# Nanobody mutations against a DUF1828 domain-containing protein

The starting design was a 115-residue nanobody, modelled with all three CDRs and part of its framework against a DUF1828 domain-containing protein from Ligilactobacillus agilis. All structures and binding effects described here were computed, not measured.

Target: MQTNLISNVMPIDNDSVVITSIAVDYLHDSIEIFKNKDGVLSDDGYTFNNLVNLLDFAKSWDNDEIERVCSRYGCTFNGDTSELICESGNIVYFIQCLTAVEAHVSALANFRVFSSVDKELSSLIDTLDNSQN

Starting nanobody: EVQLVESGGGLVQAGESLRLSCAASGSISYIREMGWYRQPPGKQREGVAAIGRQGNAIYAESVKGRFAISKANAKNTVYLQMNSLRPEDTAVYYCKVYLPRKRYWGQGTQVTVSS

Predicted complex (target, then binder):
């Protein structure tokens, strides 16, 4: 069985191509990756837009935590452009990064809905912890 | 270079339905995603629904089960069927189209739901 992670490559201007993968995102659409002339990969801000703007998971999106998730895969998050970026050009690691960011944010968003009872307990625990430090 | 024309808004009573349309024209080689956003009075613009290239849809929690997004690829047109409308659905509704590295917004269409 031949397994190809990449299903299509299409030029979008003189500098860049769109790479379509067989992996799917949170919408169950094929993940698309933009590659510039220097080999740098970007998601064009698509992950941030879907999770924060469409799904309203803004409270679960913390730039420092997203950067830490990205660093596990040699990737970064640009808070100015809202892009996930992989400068190494490693497509496999970048797809893993995109998937990990989606999982991180959606899990936290679902956890917040679950935790209304835990909010009152956490406030009590914080009171006790602050008496130590 | 890409123009978006929304239509289908108006004034309706609670419980009624409306269907919004957004047609994209101009220099269009590839659409990544089409979606609907809305701005309620005195609030920030919020996402409503989006449909990806393969036809998979995502919805804001507040509209799941009541709204349905669909598209006609041959016309570069996205639709929003809004059923069981409530007064809190009152807003200016905007179409958004994602092309690679480009994002276009429509001018907005008013939807008003009276109780």
């Amino acid at each position: 069985m031949q397994t190809n992670l990449i299903s299509n490559v299409m030029p979008i201007d003189n500098d860049s191509v769109v790479i379509t993968s067989i992996a799917v995102d949170y919408l169950h659409d094929s993940i698309e990756i933009f590659k510039n002339k220097d080999g740098v990969l970007s998601d064009d801000g698509y992950t941030f837009n879907n999770l924060v703007n469409l799904l309203d998971f803004a409270k679960s999106w913390d730039n420092d935590e997203i950067e830490r998730v990205c660093s596990r895969y040699g990737c970064t998050f640009n808070g100015d452009t809202s892009e996930l970026i992989c400068e190494s050009g490693n497509i496999v690691y970048f797809i893993q990064c995109l998937t990990a960011v989606e999982a991180h944010v959606s899990a936290l968003a679902n956890f917040r809905v679950f935790s209304s009872v835990d909010k009152e307990l956490s406030s009590l625990i914080d009171t006790l912890d602050n008496s130590q430090n | 270079e890409v123009q978006l024309v929304e239509s289908g808004g108006g004034l309706v009573q609670a419980g009624e339905s409306l269907r919004l349309s957004c047609a994209a024209s101009g220099s269009i080689s590839y659409i990544r995603e089409m979606g609907w956003y809305r701005q309620p009075p005195g609030k920030q613009r919020e996402g409503v629904a989006a449909i990806g290239r393969q036809g998979n849809a995502i919805y804001a929690e507040s509209v799941k089960g009541r709204f349905a997004i669909s598209k006609a690829n041959a016309k570069n047109t996205v639709y929003l069927q809004m059923n069981s409308l409530r007064p809190e659905d009152t807003a200016v509704y905007y179409c958004k189209v994602y092309l690679p590295r480009k994002r276009y917004w429509g001018q907005g269409t008013q939807v008003t739901v009276s109780s």

Numbering is sequential along each chain, with no antibody scheme applied. CDR1 met target M10, E32 and Y46, while CDR2 lay along the target's L27–S30 loop and beside its helical L54 and L55. CDR3 reached target I12, V18, F34, D44, Y46 and N49. Each round mutated the parent, the best nanobody so far. Residues belong to the nanobody unless marked as the target's.

## Round 1: Y98P

Y98 in CDR3 packed against target Y46 and N49 and hydrogen-bonded to the latter. With proline there, predicted affinity was far lower. No reliable binding arrangement emerged, perhaps because proline both removed the aromatic ring and constrained the backbone.

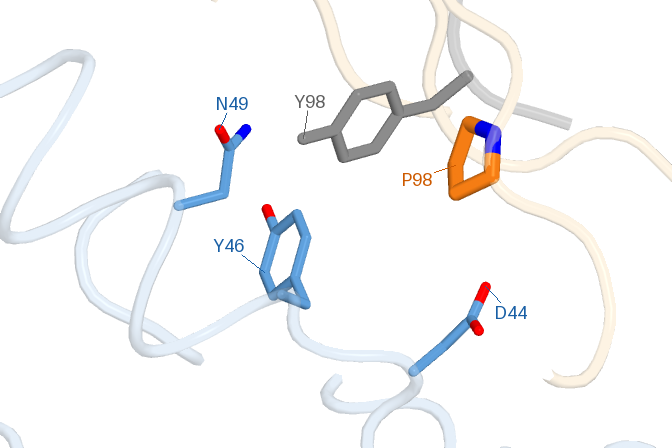
Y98P near target D44, Y46 and N49, with the old side chain gray, the new one orange and target residues blue. These views use one predicted model apiece and draw its polar contacts as dashes; the discussion ignores those that don't recur across predictions.

## Round 2: Y98N

The same tyrosine, resting on target Y46 and N49, became asparagine. Predicted affinity was lower. N98 made no persistent contact, suggesting that a small amide could not replace a ring against this helix.

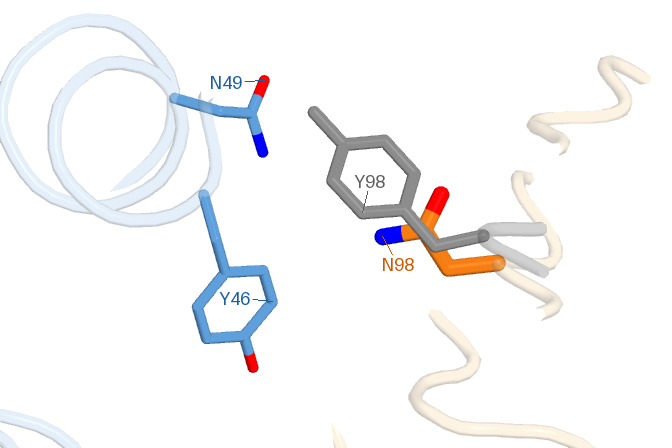
Y98N with target Y46 and N49.

## Round 3: E33Q and Q54E

E33 in CDR1 packed and hydrogen-bonded with target Y46, and Q54 in CDR2 bonded to target D29 and S30. The double mutant had higher predicted affinity and became the parent. Q33 still leaned on target Y46 and now bonded to target N49 and N50, plausibly because an amide both donates and accepts hydrogen bonds. E54 bonded to the side chain and backbone of target S30, despite the like charge of target D29 nearby. Neither mutation was tested alone.

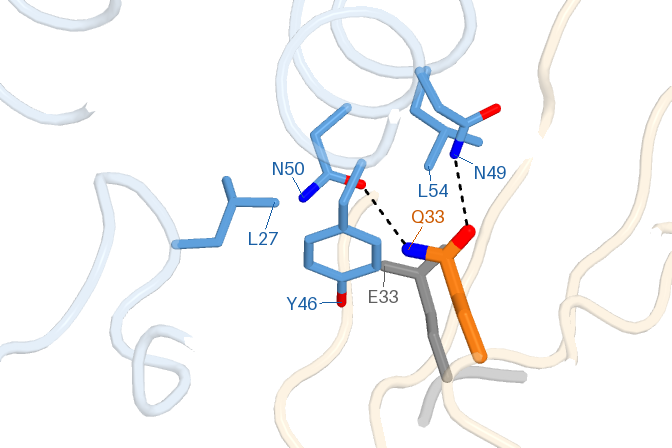
E33Q with target Y46, N49 and N50.

## Round 4: G52R and I58F

In CDR2, G52 only grazed target D29, while I58 packed on target L27 and L54. Replacing both gave lower predicted affinity. R52 formed salt bridges with target D29 and E32, but F58 and framework Y37 both lacked contact with target L54. The added bulk may have unsettled this hydrophobic patch.

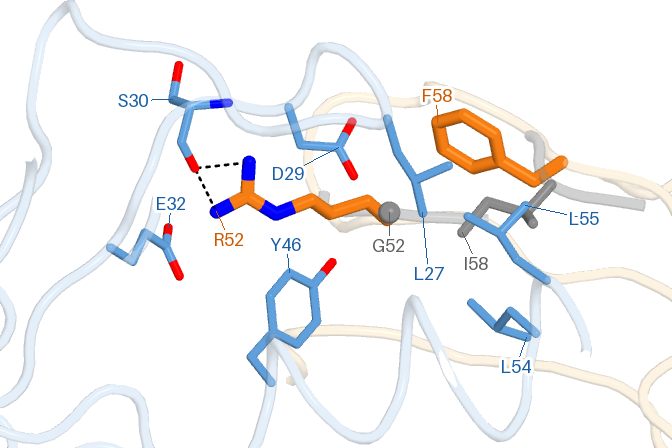
G52R and I58F with target L27, D29, E32 and L54.

## Round 5: Y30E

Y30 in CDR1 lay on target M10 and hydrogen-bonded to target E32. Glutamate left predicted affinity lower. It scarcely reached the methionine and lost the bond, and its charge probably suited the acidic neighbor poorly.

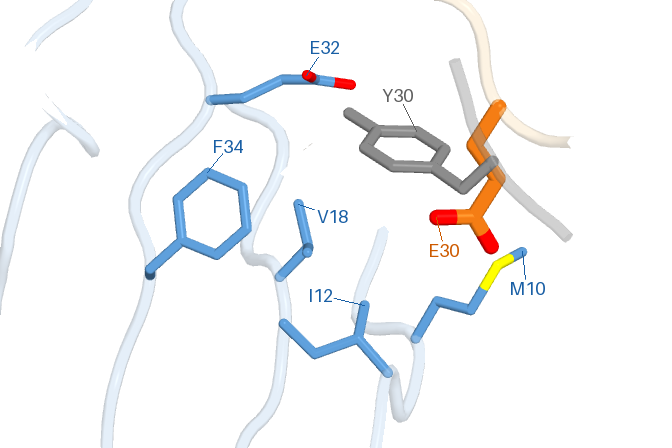
Y30E with target M10 and E32.

## Round 6: R32L, A50M and P100M

R32 in CDR1 formed a salt bridge with target E32 and packed on target Y46. A50 in CDR2 touched target L54, and P100 in CDR3 sat on target I12 and F34. Predicted affinity was much lower for the triple mutant. M50 kept its contact and M100 spread over more target surface, but L32 gave up the salt bridge, one possible cause.

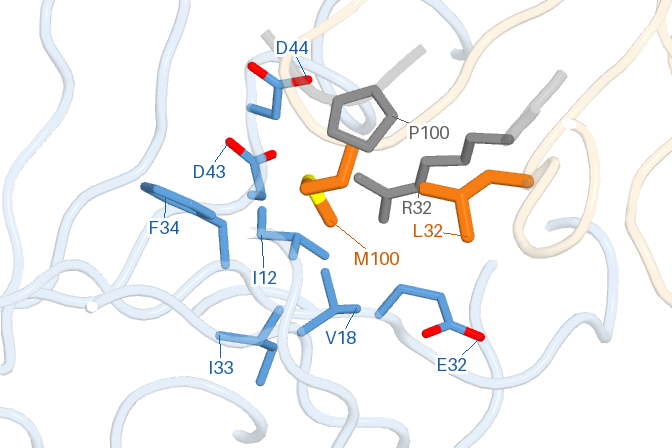
R32L and P100M with target I12, E32 and F34.

## Round 7: Y30K and I58M

These mutations replaced the ring against target M10 and E32 and the branched side chain against target L27 and L54. The result was lower predicted affinity. K30 made a salt bridge with target E32, and M58 added target N50. Those gains may have been outweighed as Y37 left target L54 and E54 lost its bond to the target S30 backbone.

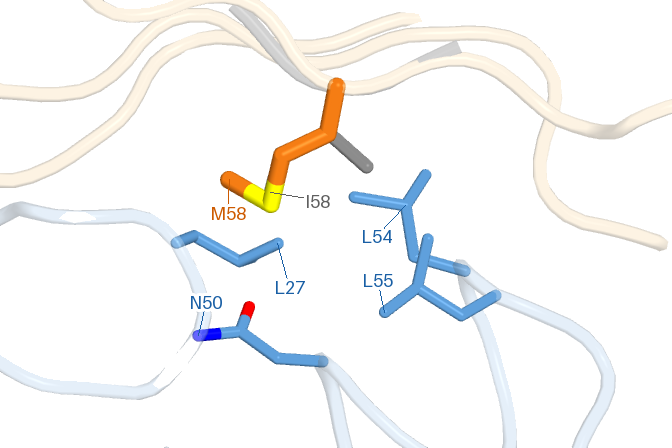
I58M with target L27, N50, L54 and L55.

## Round 8: Q33V and P100R

Q33 bonded to target N49 and N50, and P100 rested on target I12 and F34. Together, the substitutions made predicted affinity far lower. The complex could not be modelled reliably. Removing the amide or putting a charge on a hydrophobic surface could each have been responsible.

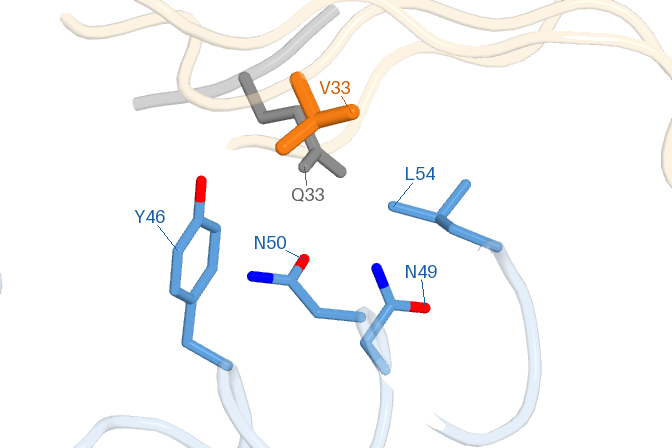
Q33V with target Y46, N49 and N50.

## Round 9: G52T

G52, in marginal contact with target D29, became threonine. Predicted affinity was higher, and the mutation was carried forward. T52 packed against that aspartate and hydrogen-bonded to it. A compact hydroxyl-bearing side chain apparently fitted a space where arginine may have been too large.

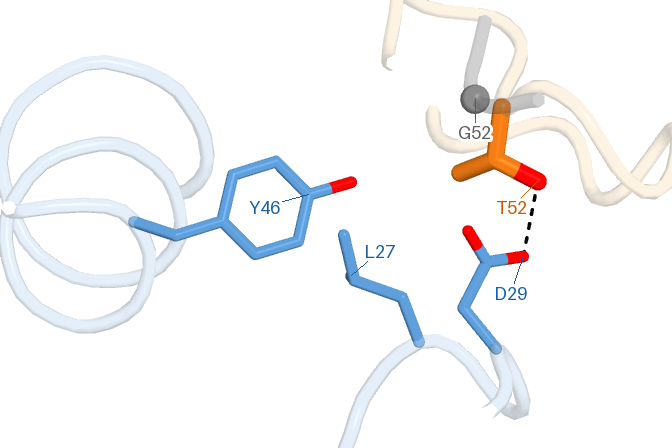
G52T with target L27, D29 and Y46.

## Round 10: A57T, I58L and Y98W

A57 in CDR2 had no lasting contact, I58 packed on target L27 and L55, and Y98 lay against target Y46 and N49 while bonding to the target backbone. This combination yielded higher predicted affinity, and all three mutations entered the parent. T57 remained out of contact, whereas L58 reached target L27, N50, L54 and L55. W98 bonded to target D44 and covered target G45, Y46 and N49. Fuller packing at either site could explain the gain.

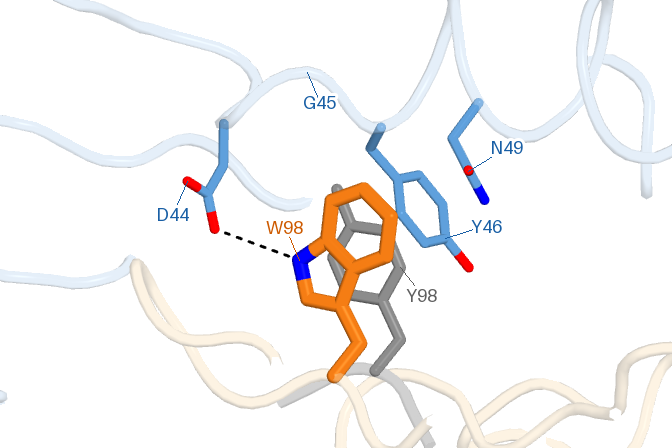
Y98W with target D44, G45, Y46 and N49.

## Round 11: Q33L and E54Q

Q33 packed on target Y46 and bonded to target N50, while E54 held target S30 through both side chain and backbone. Predicted affinity came out far lower. L33 made only glancing contacts, Q54 retained just the backbone bond, and K96 in CDR3 lost its bond to target N49. As in round 8, a nonpolar residue at 33 may have disrupted the polar network along the helix.

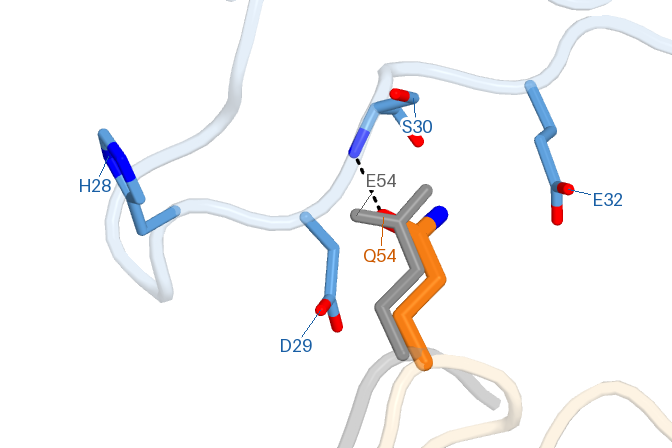
E54Q with target H28, D29, S30 and E32.

## Round 12: Y30S and N56M

Y30 contacted target M10 and E32, and N56 in CDR2 bonded to target D29 and the target L27 backbone. The pair of mutations led to lower predicted affinity. S30 of the nanobody hardly reached target M10, and M56 packed on target H28 and D29 without hydrogen bonds. Both losses probably mattered.

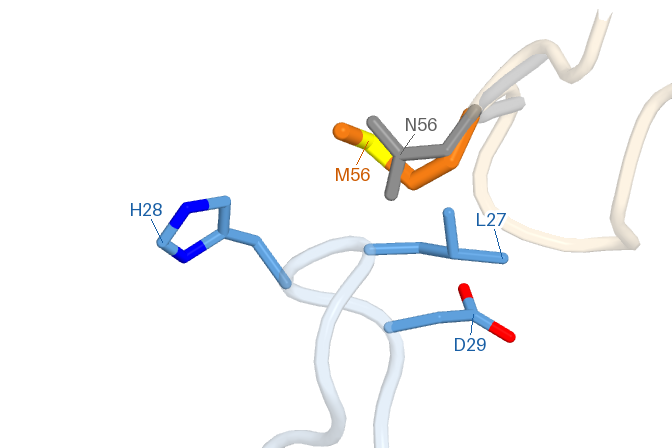
N56M with target L27, H28 and D29.

## Round 13: Q33E, E54Q and R101G

Q33 and E54, bonded to target N50 and S30 respectively, reverted to their starting identities. R101 in CDR3, which packed on target I12 and F34, became glycine. Predicted affinity was lower than the parent's. E33 kept the glutamine's contacts and G101 kept a backbone bond to target D44. The likelier costs were the arginine's packing and one bond to target S30.

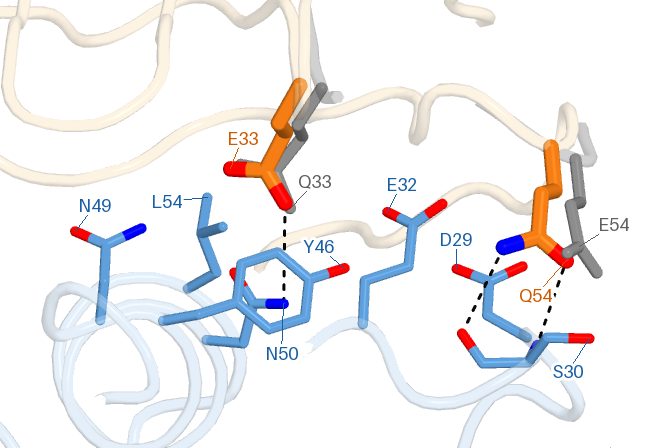
E54Q and Q33E with target D29, S30, Y46 and N50.

## Round 14: Y30H and W98H

Histidine replaced both Y30, against target M10 and E32, and W98, against target D44, G45, Y46 and N49. Predicted affinity was about the same, and the parent was retained. H30 preserved both contacts, while H98 still bonded to target D44 and packed on target Y46. A smaller ring able to donate a hydrogen bond seemed sufficient at each site.

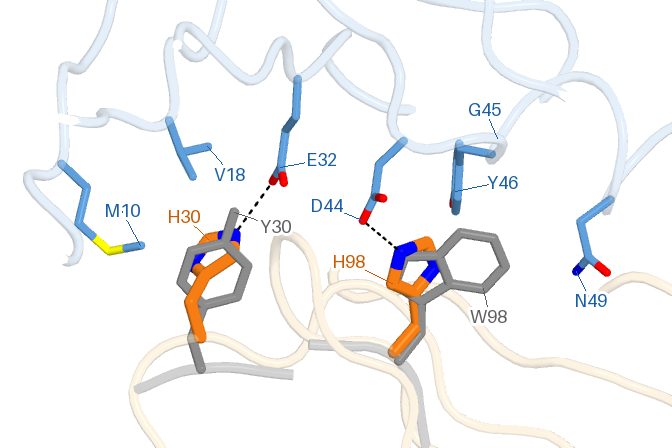
W98H and Y30H with target M10, E32, D44 and Y46.

## Round 15: R32K and R103H

R32 and CDR3 residue R103 formed salt bridges with target E32 and D44, respectively, and also bonded to the target backbone. Substituting both left predicted affinity essentially unchanged, so the parent stayed. K32 kept its salt bridge and H103 hydrogen-bonded to target D44, suggesting that these acidic partners did not specifically require arginine.

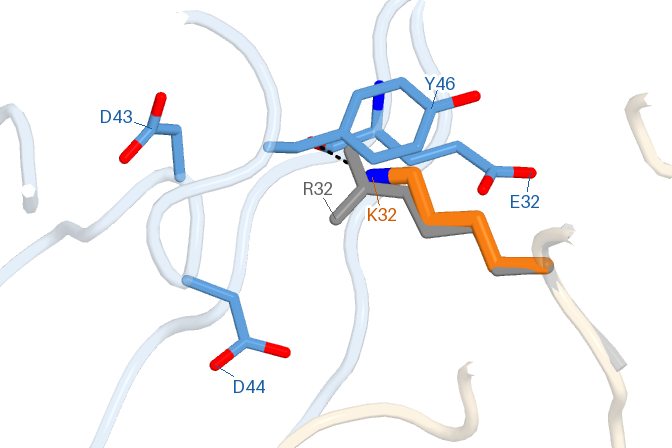
R32K with target E32, D43, D44 and Y46.

## Round 16: E54V, K96R and P100M

E54 bonded to target S30, K96 bonded to target N49, and P100 packed on target I12 and V18. The variant had lower predicted affinity. V54 and R96 lost their hydrogen bonds, which the broader packing of M100 apparently did not offset.

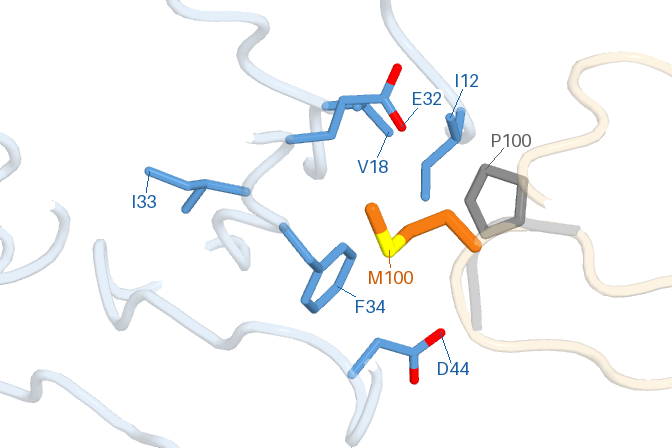
P100M with target I12, V18, E32 and F34.

## Round 17: Y59F and R103K

Y59 in CDR2 brushed target L54 and L55, while R103 packed and paired with target D44. Predicted affinity remained comparable, and neither mutation was adopted. F59 stayed peripheral and K103 preserved the salt bridge, consistent with two conservative substitutions.

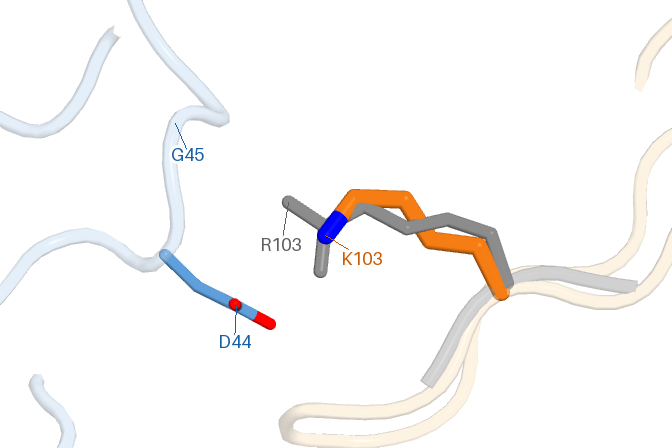
R103K with target D44 and G45.

## The resulting design

The best design came from round 10 and carried E33Q, G52T, Q54E, A57T, I58L and Y98W. Its predicted affinity was far higher than that of the start, and its interface was modelled with confidence.

Final nanobody: EVQLVESGGGLVQAGESLRLSCAASGSISYIRQMGWYRQPPGKQREGVAAITREGNTLYAESVKGRFAISKANAKNTVYLQMNSLRPEDTAVYYCKVWLPRKRYWGQGTQVTVSS

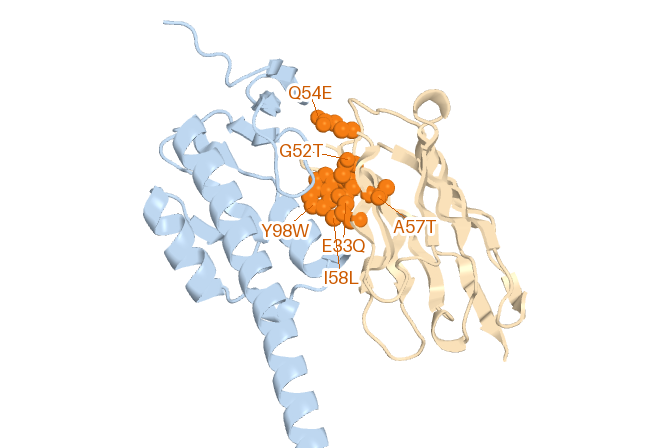
The final complex, with the target pale blue, the nanobody pale orange and side chains that differ from the start as orange spheres.

## What the predictions favor

The predictions favored hydrogen-bonding aromatic rings at two nanobody positions: 98, against target D44 and Y46, and 30, against target M10 and E32. They also favored a small hydroxyl-bearing residue at 52, where threonine engaged target D29 in the only gain traced to a single mutation.

Other preferences were less certain because mutations came in groups. They pointed to polar Q33 and K96 facing target N50 and N49, and to E54 and N56 along the target's L27–S30 loop. Target E32 suited a positive charge at 32, and target D44 a charged or hydrogen-bonding partner at 103. Hydrophobic contact came from L58, A50 and Y37 around target L54, and from P100 and R101 around target I12.

On this evidence, a design should avoid proline or asparagine at 98 and glutamate at 30, and be wary of nonpolar replacements at 32, 33, 54 and 56. Extra salt bridges or broader packing did not by themselves ensure higher predicted affinity, particularly when existing contacts were lost.